# Designing an antibody Fv against beta-galactosidase

Target, beta-galactosidase (possibly a single domain of it): MAKMSAKEMSLRAIELYYEGKHDELETILDALRERAPKTHRRTVEHLDSIIHDNAMLDVIGEIELW

Starting antibody Fv: VH: QVQLQESGPGLVKPSETLSLTCTVSGGSMTSIFDSWGWIRQPPGKGLEWIGSIGSYGYTYYNPSLKSRVTISVDTSKNQFSLKMNSMTAADTAVYYCARIEVAEPTGRGGRQRLYFAYWGQGTLVTVSS VL: QSALTQPPSVSGAPGQRVAISCTGSSANIGAGYDVHWYQQLPRTAPKLLIYGNSNRASGVPDRFSGSQSGTSASLVITGLQPEDEADYFCQSYDSSLRAKVFGTGTKVTVL

Folding the sequences together gives this model.
């Protein structure tokens, strides 16, 4: 299996949320926390914002700039 | 099965600070999909959302109460708390804690879909001199 | 005035159908925010009944159903039972108030 970058893991986490795949999302967040703590913190901040409707207009586009 | 229990004083003097704790059992407080909220119900009246806190500590407050409210979480103790300053007789109510969950997305672009899945029994807080 | 308005009371005989409306606006239900429903039995805490407009919570009988259309939602109870006598509240999010909002509440009486 090809190694995903921290950025790719963040984008995948956002996709998994919209796909309703909560178990897979938690697994990626756990891996991201161990591997790239700063990226993990930014990713959970974005997810929390989406969940609580403080959403950024283009979360995926913003993550692409990381 | 997740259970929630409020604890704190039932009587608060006017102008003082209310401090309540909610203890969560039968589950953890670590999922991004869960948040933890406070709701109140004045006697004989409807329900009012006070605020909530996510498992990573981000807070969301009812703007009508925001200046007086602080919510915090301690996931290691499975607890979250409410502090509300400058209490008045109008704040007399039953205070509930609750676990908030998110419904699965429907493709509407992330509109807020949060609901109060589990509620504590409630605790009556009376503000009286 | 409340962001979500419900009739103060509805009534029906055992076995009948009752419907409870939850009337919102373009700032809440009409903006695409889900409607959830709670049952509050006398002297108890509210309990989740319906979430995400139409999904029944675990253990809720299928005689309870929820729906949403336009700026309003409805809770329907078929086969009304004496134990359904309670207060019922809808709940959504209001973007103008920037708050989770509850409906005004409806007392269901079983005749």
């Amino acid at each position: 299996m090809a190694k995903m970058s921290a950025k790719e893991m963040s984008l995948r986490a956002i996709e998994l949320y919209y796909e309703g795949k909560h178990d897979e999302l938690e697994t990626i967040l756990d891996a991201l926390r161990e591997r790239a703590p700063k990226t993990h913190r930014r990713t959970v901040e974005h997810l929390d914002s989406i969940i609580h409707d403080n959403a950024m207009l283009d979360v995926i586009g913003e993550i692409e700039l990381w | 099965q997740v259970q929630l229990q409020e604890s704190g004083p039932g009587l608060v003097k006017p102008s003082e600070t209310l401090s309540l704790t909610c203890t969560v059992s039968g589950g953890s407080m670590t999922s991004i999909f869960d948040s933890w909220g406070w709701i109140r119900q004045p006697p004989g009246k409807g329900l009012e959302w006070i605020g909530s806190i996510g498992s990573y500590g981000y807070t969301y407050y009812n703007p009508s109460l925001k200046s007086r409210v602080t919510i915090s979480v301690d996931t290691s103790k499975n607890q979250f708390s409410l502090k509300m300053n400058s209490m008045t007789a109008a704040d007399t109510a039953v205070y509930y804690c609750a676990r908030i969950e998110v419904a699965e997305p429907t493709g509407r672009g992330g509109r807020q879909r949060l609901y109060f899945a589990y509620w504590g029994q409630g605790t009556l807080v009376t503000v009286s001199s | 005035q409340s962001a979500l308005t419900q009739p103060p009371s509805v009534s029906g005989a055992p076995g009948q159908r009752v419907a409870i409306s939850c009337t919102g606006s373009s700032a809440n239900i009409g903006a695409g925010y889900d409607v959830h429903w709670y049952q509050q039995l006398p002297r108890t805490a509210p309990k989740l009944l319906i979430y995400g407009n139409s999904n029944r919570a675990s253990g809720v009988p299928d005689r309870f159903s929820g729906s949403q259309s336009g700026t309003s939602a409805s809770l329907v109870i078929t086969g009304l039972q004496p134990e359904d006598e309670a207060d019922y509240f809808c709940q959504s999010y209001d973007s103008s108030l920037r708050a989770k909002v509850f409906g005004t509440g409806t007392k269901v009486t079983v005749l």

Binder residues carry H: for the heavy chain or L: for the light chain, and target residues have no prefix. Numbering is sequential along each chain.

The site has two main patches. Heavy-chain loops CDR-H1 and CDR-H3 meet the helical residues Y17, Y18, H22, L25 and E26. All three heavy-chain CDRs reach the helix bearing V44, D48, I51 and H52, and the light chain meets the following loop at D53. Every structure and binding effect described here is a computational prediction, not a measurement.

Each variant is built on and compared with the parent, the best design so far.

## CDR-H3 at H52 and CDR-H1 at L25

H:Q112 hydrogen-bonds to the H52 backbone and rests against H52 and D53, while H:L114 also touches H52. What happens to binding with H:Q112->Y and H:L114->Y?

Predicted binding gets much weaker, so the parent stays. No reliable pose emerges. Two aromatic rings may be too bulky around H52.

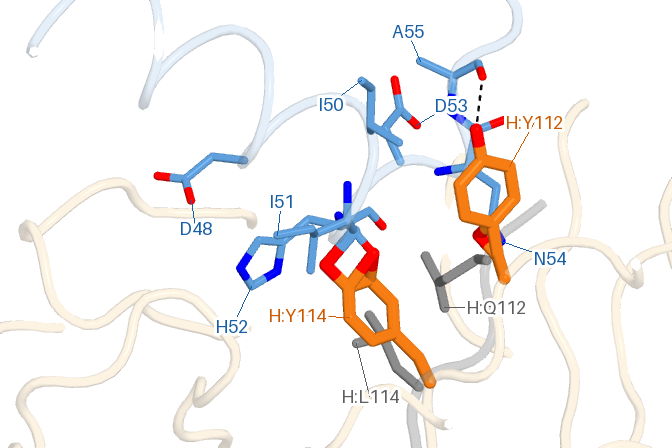
H:Q112->Y and H:L114->Y near I51, H52 and D53, with old side chains gray, new ones orange and target residues blue. The close-ups each come from a single predicted structure, whose polar contacts are dashed; some don't hold up in repeat predictions, and the text doesn't count them.

H:F33 lies against Y17, H22, L25 and E26, while H:G110 has no steady contact. Do H:F33->G and H:G110->N make the antibody bind better?

No, it is predicted to bind far worse, and both are dropped. The complex cannot be confidently placed. Glycine probably leaves a hydrophobic patch uncovered, though the asparagine could also disturb CDR-H3.

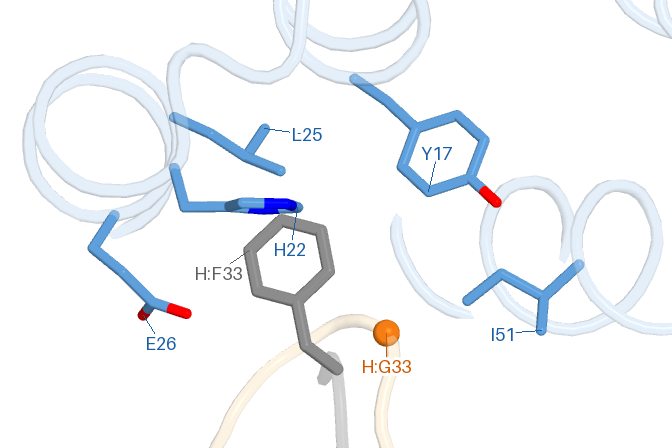
H:F33->G beside Y17, H22, L25 and E26.

H:F33 still covers that patch, and H:Q112 still meets H52 and D53. Are H:F33->L and H:Q112->H worth making?

Probably, yes. A gain in binding is predicted, and this variant becomes the parent. H:L33 keeps Y17, H22 and L25, H:H112 reproduces the glutamine's contacts, and H:I32 gains V44. The smaller leucine may let CDR-H1 settle closer, but either replacement could be responsible.

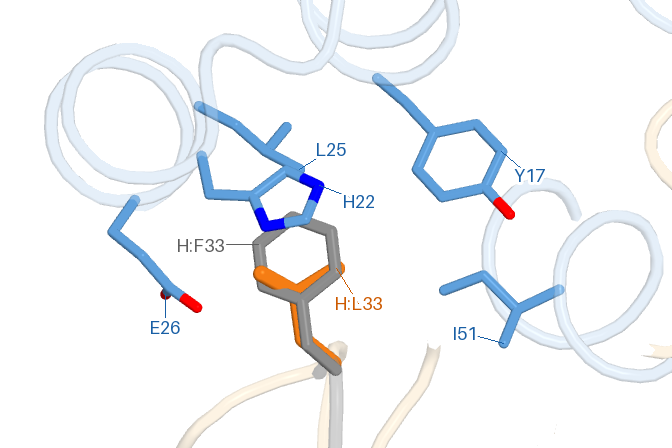
H:F33->L beside Y17, H22 and L25.

## CDR-H1 between the helices

H:I32 now touches L29, V44, L47 and D48, and H:Y56 touches H40 and V44. Do H:I32->L and H:Y56->P give better affinity than the parent has?

No, predicted affinity is far poorer, and neither is kept. H:L32 reaches only L47 and I51, while H:P56 meets V44 and D48. Isoleucine's branching may fit better here, and proline may distort CDR-H2.

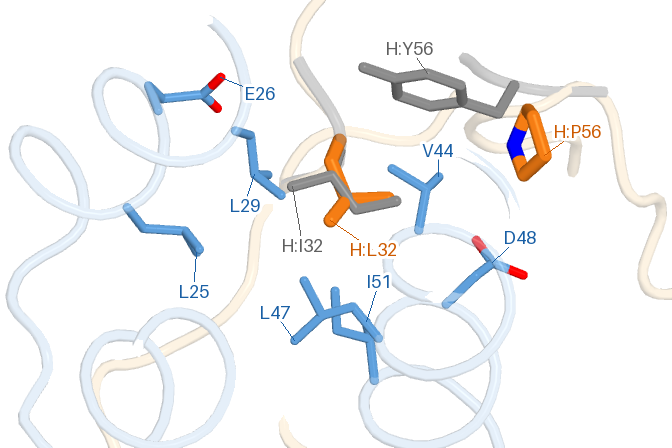
H:I32->L and H:Y56->P among L29, V44, L47, D48 and I51.

H:I32 has those same, mostly nonpolar neighbours, and H:G107 has no lasting contact. Is the pair H:I32->K and H:G107->V neutral for binding?

No, it is predicted to be highly detrimental and is discarded. There is no dependable pose to inspect, but burying a charge among leucines and valine would probably be costly. Replacing the glycine may also restrict CDR-H3.

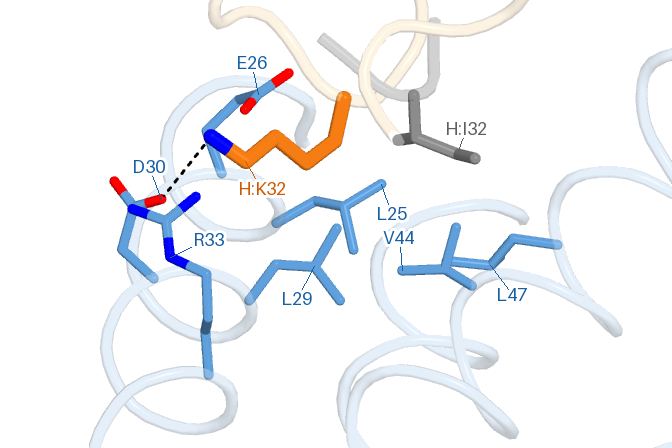
H:I32->K among L25, L29, V44 and L47.

H:L33 covers Y17, H22 and L25, and H:L114 leans on H52. What happens with H:L33->N and H:L114->I?

Computed binding falls steeply, leaving the parent in place. The pose is again unresolved. A polar amide probably substitutes poorly for leucine against L25, although altered branching at H:114 may contribute.

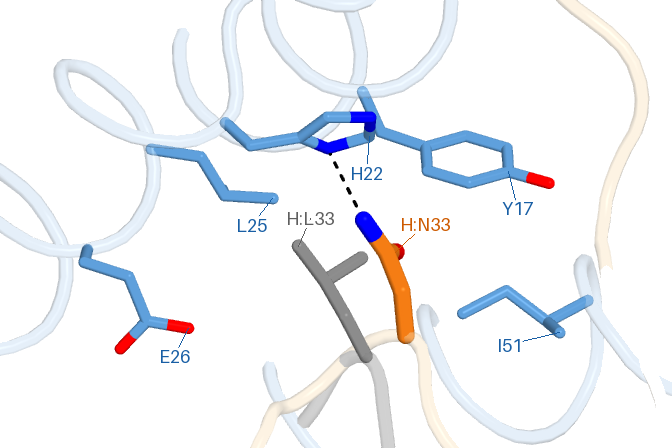
H:L33->N beside Y17, H22 and L25.

H:I32 spans L29, V44, L47 and D48, while H:G110 makes no regular contact. Do H:I32->F and H:G110->Y improve binding?

No, predicted binding is worse, and the parent stands. In a different pose, H:F32 touches H22, L25, L29, L47 and I51, while H:Y110 meets Y17, G20 and H22 and hydrogen-bonds to H22. The rings may win these contacts at the expense of the overall fit.

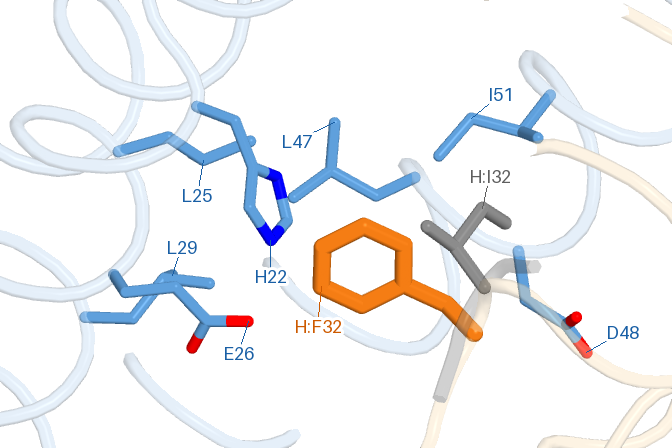
H:I32->F near L25, L29, L47 and I51, with the old binder laid onto the new pose.

## CDR-H3 across both patches

H:E104 touches H22, while H:H112 contacts H52 and D53 and hydrogen-bonds to the H52 backbone. Are H:E104->N and H:H112->P worthwhile?

Probably, yes. Binding is predicted to rise, and both enter the parent. H:N104 hydrogen-bonds to H22. H:P112 gives up the hydrogen bond but lies against I51, H52 and D53. The amide may suit H22 and proline may stiffen the loop, but their contributions cannot be separated.

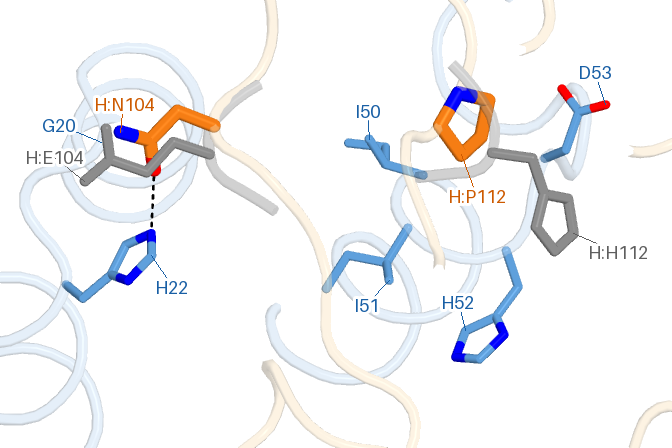
H:H112->P and H:E104->N with H22, I51, H52 and D53.

H:G54 grazes D48, and H:P105 rests on Y17 and Y18. Do H:G54->A and H:P105->K raise affinity?

No, modelled affinity is poorer, so neither is retained. H:A54 brushes D48 and H52, and H:K105 finds no stable partner. The pose shifts, adding hydrogen bonds to H52 and E45 but losing contacts with L29, Y18 and D53. Proline's ring probably suits the tyrosines better than a flexible, charged chain does.

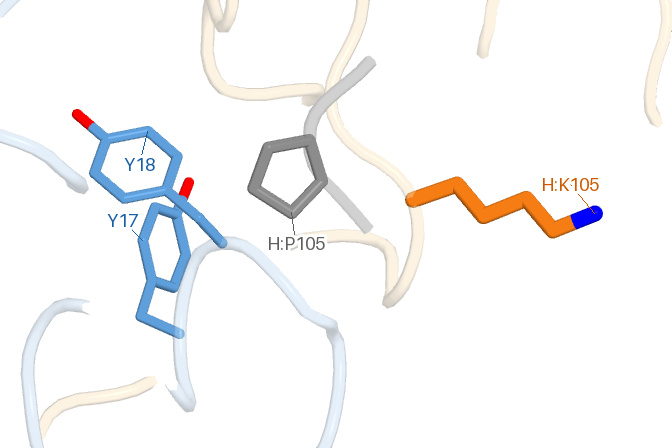
H:P105->K beside Y17 and Y18.

H:V102 touches I51, and H:N104 hydrogen-bonds to H22. Are H:V102->T and H:N104->K neutral together?

Yes, they are predicted to be about neutral, and the parent is kept. H:T102 only skims Y17 and H22, and H:K104 lies against G20. The original contacts may be dispensable, or the new ones may compensate.

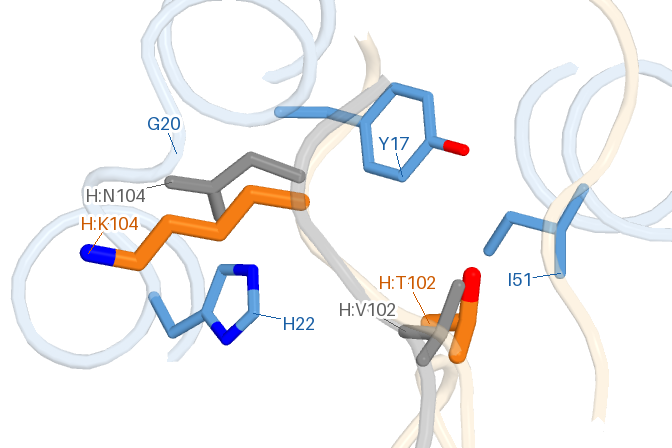
H:N104->K and H:V102->T with Y17, G20, H22 and I51.

H:L33 contacts Y17, H22 and L25, and H:P112 contacts I51, H52 and D53. What happens if we choose H:L33->F and H:P112->I?

Predicted binding weakens greatly, and the pair is dropped. H:F33 keeps the same partners, while H:I112 meets I50, I51 and N54. The pose shifts: H:Y58 trades E45 for S49 and a backbone hydrogen bond to D48, while H:Y60 and H:N104 lose their bonds to D48 and H22. The added bulk may displace the loops.

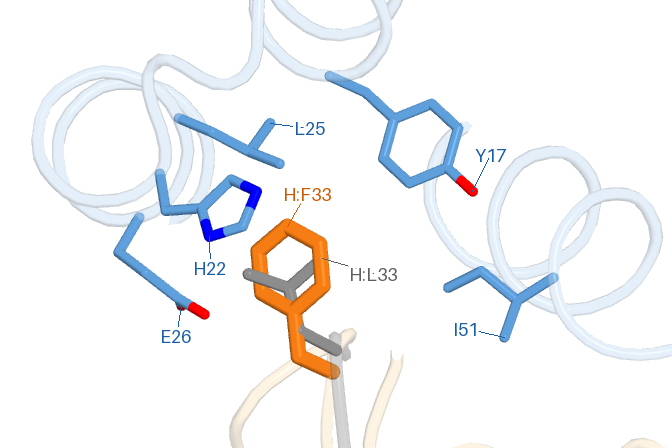
H:L33->F beside Y17, H22 and L25.

## CDR-H2 along the D48 helix

H:Y58 lies on E45 and D48, while L:Y93 has no consistent contact. Do H:Y58->F and L:Y93->H make a better binder?

No, predicted binding stays about the same, so the parent remains. H:F58 keeps both contacts, and L:H93 gains none. The H:Y58 hydroxyl seems unnecessary in this pose.

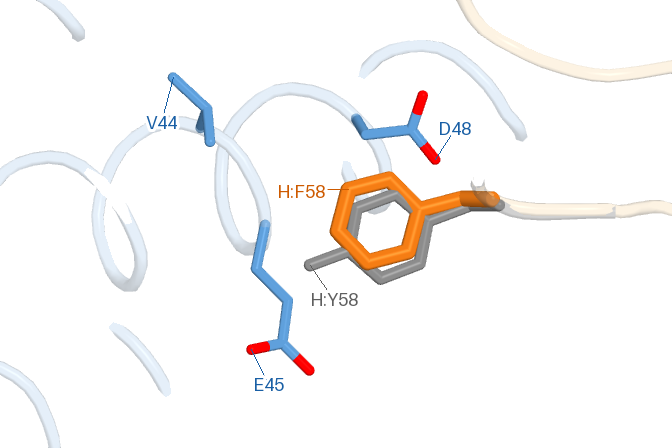
H:Y58->F beside V44, E45 and D48.

H:D34 has no steady partner on the target, while H:Y60 hydrogen-bonds to D48 and touches H52. Are H:D34->H and H:Y60->S worth making?

Probably, yes. Stronger binding is expected, and both are carried forward. H:S60 only grazes H52, but the pose shifts, and H:H34 and H:I32 make backbone hydrogen bonds to H52. H:I32 gains L25 and H:L33 trades Y17 for E26, while CDR-H2 releases H40 and E45. Removing the ring may let H52 approach CDR-H1, though losing the aspartate's charge could matter too.

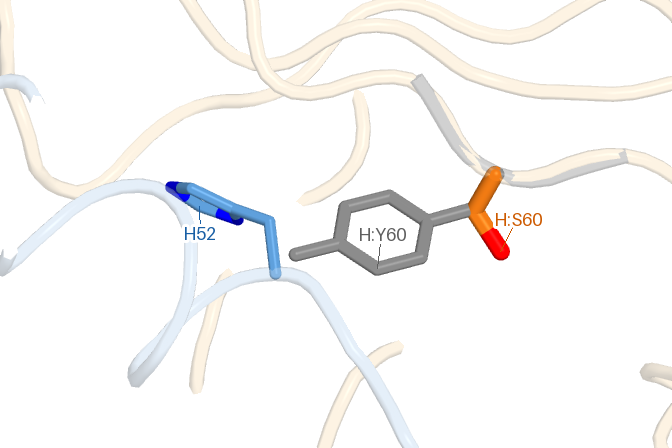
H:Y60->S beside H52, with the old binder laid onto the new pose.

## CDR-L3, CDR-H3 and the loop after H52

H:L114 rests on H52, and L:Y93 now touches N54 and A55. Do H:L114->N and L:Y93->R give better affinity than the parent has?

No, computed affinity is much poorer, and both are rejected. H:N114 hydrogen-bonds to the I51 backbone, and L:R93 forms a salt bridge with D53. However, H:S55 and L:K100 lose their hydrogen bonds to D48 and N54, and H:L33 leaves E26. The new polar pairs may not repay the lost packing and the cost of shedding water.

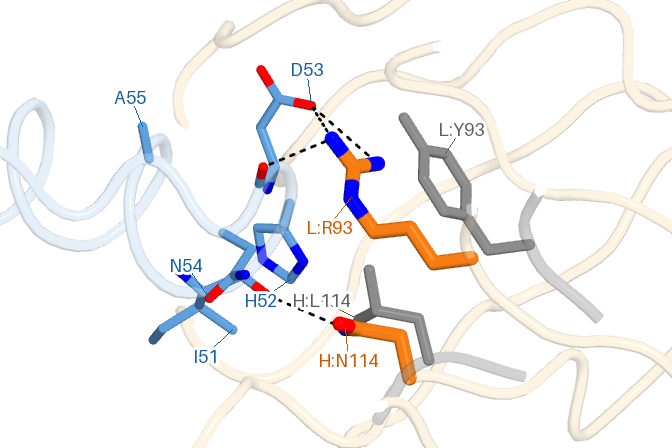
H:L114->N and L:Y93->R with I51, H52, D53 and N54.

H:L33 meets H22, L25 and E26, and L:Y93 meets N54 and A55. Is combining H:L33->F with L:Y93->L neutral?

No, a large loss is predicted, and the parent stays. H:F33 touches Y17, H22, L25 and I51, while L:L93 keeps only N54. Despite some new contacts elsewhere, H:S31 loses its hydrogen bond to E26 and H:I32 leaves D48. The larger ring may push CDR-H1 out of position.

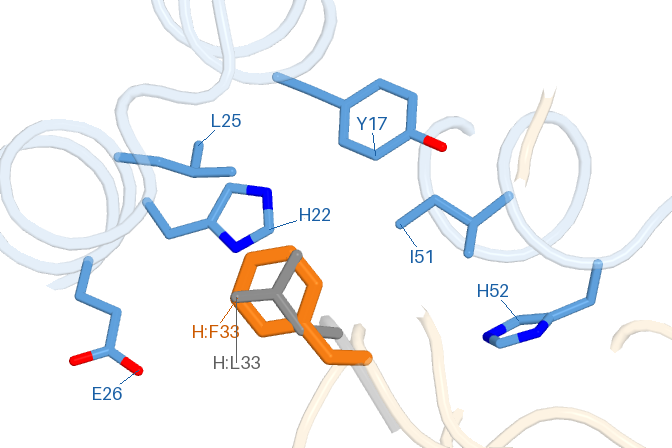
H:L33->F among Y17, H22, L25, E26 and I51.

H:N104 touches G20 and H22 and hydrogen-bonds to the G20 backbone, while L:Y93 covers N54 and A55. What happens with H:N104->R and L:Y93->L?

Binding is predicted to weaken, so neither is adopted. H:R104 preserves the asparagine's contacts, and L:L93 touches N54 and L57. H:S60 gains a hydrogen bond to N54, but H:P112 loses I51. Both variants with L:L93 fall behind, suggesting that tyrosine suits this pose better, though neither isolates the replacement.

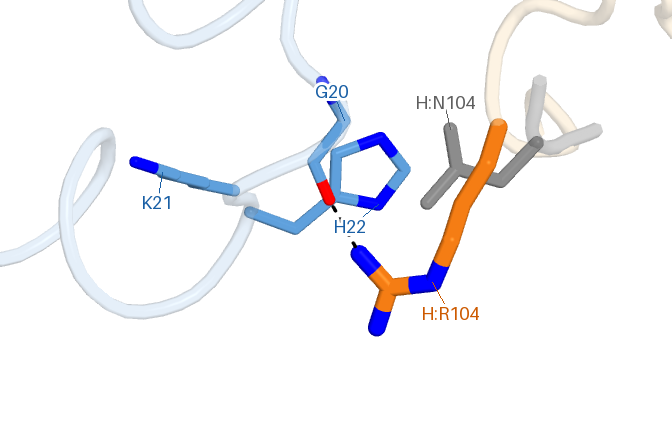
H:N104->R beside G20, K21 and H22.

H:S55 makes a backbone hydrogen bond to D48, and H:P112 sits against I51 and M56. Do H:S55->G and H:P112->M strengthen binding?

No, predicted binding is far worse, and the parent is retained. H:G55 scarcely reaches D48, and H:M112 meets N54 instead. Contacts with I51 and E45 appear elsewhere, but H:L33 loses E26 and H:Y58 loses a hydrogen bond to D53. Both replacements add backbone freedom, which may loosen their loops.

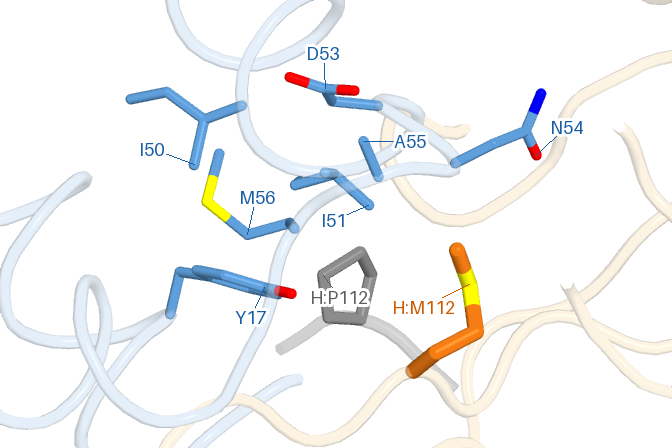
H:P112->M near I51, N54 and M56.

## What the target wants from a binder

The best design carries H:F33->L, H:D34->H, H:Y60->S, H:E104->N and H:Q112->P, and it is predicted to bind far better than the starting antibody.

Its sequence: VH: QVQLQESGPGLVKPSETLSLTCTVSGGSMTSILHSWGWIRQPPGKGLEWIGSIGSYGYTSYNPSLKSRVTISVDTSKNQFSLKMNSMTAADTAVYYCARIEVANPTGRGGRPRLYFAYWGQGTLVTVSS VL: QSALTQPPSVSGAPGQRVAISCTGSSANIGAGYDVHWYQQLPRTAPKLLIYGNSNRASGVPDRFSGSQSGTSASLVITGLQPEDEADYFCQSYDSSLRAKVFGTGTKVTVL

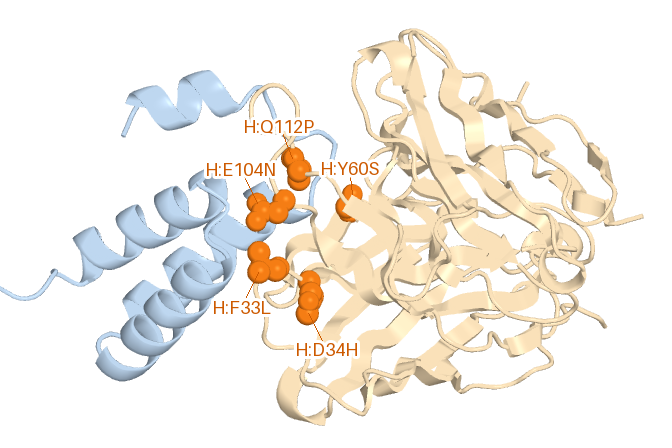
The whole final complex, with the target pale blue, the binder pale orange and side chains that differ from the start as orange spheres.

Because the replacements come in pairs, preferences at single positions are inferences. The predictions favor medium-sized aliphatic side chains between the helices: isoleucine at H:32 against L25, L29, V44 and L47, and leucine at H:33 against H22, L25 and E26.

Hydrogen bonds surround this core in the confidently modelled interface. H:S55 through H:Y58 make backbone bonds to D48, while H:I32, H:H34 and H:S35 hold H52, and H:S31 holds E26. This arrangement goes with histidine at H:34 and a small serine at H:60.

Around I51 and the following loop, the predictions favor proline at H:112, leucine at H:114 and tyrosine at L:93. Asparagine suits H:104 beside G20 and H22, although this position and H:102 appear more forgiving.

The predictions argue against glycine, polar or charged residues and aromatic bulk in the CDR-H1 core, and against replacing H:P105, loosening the loops or trading packing at H52 and A55 for new polar bonds.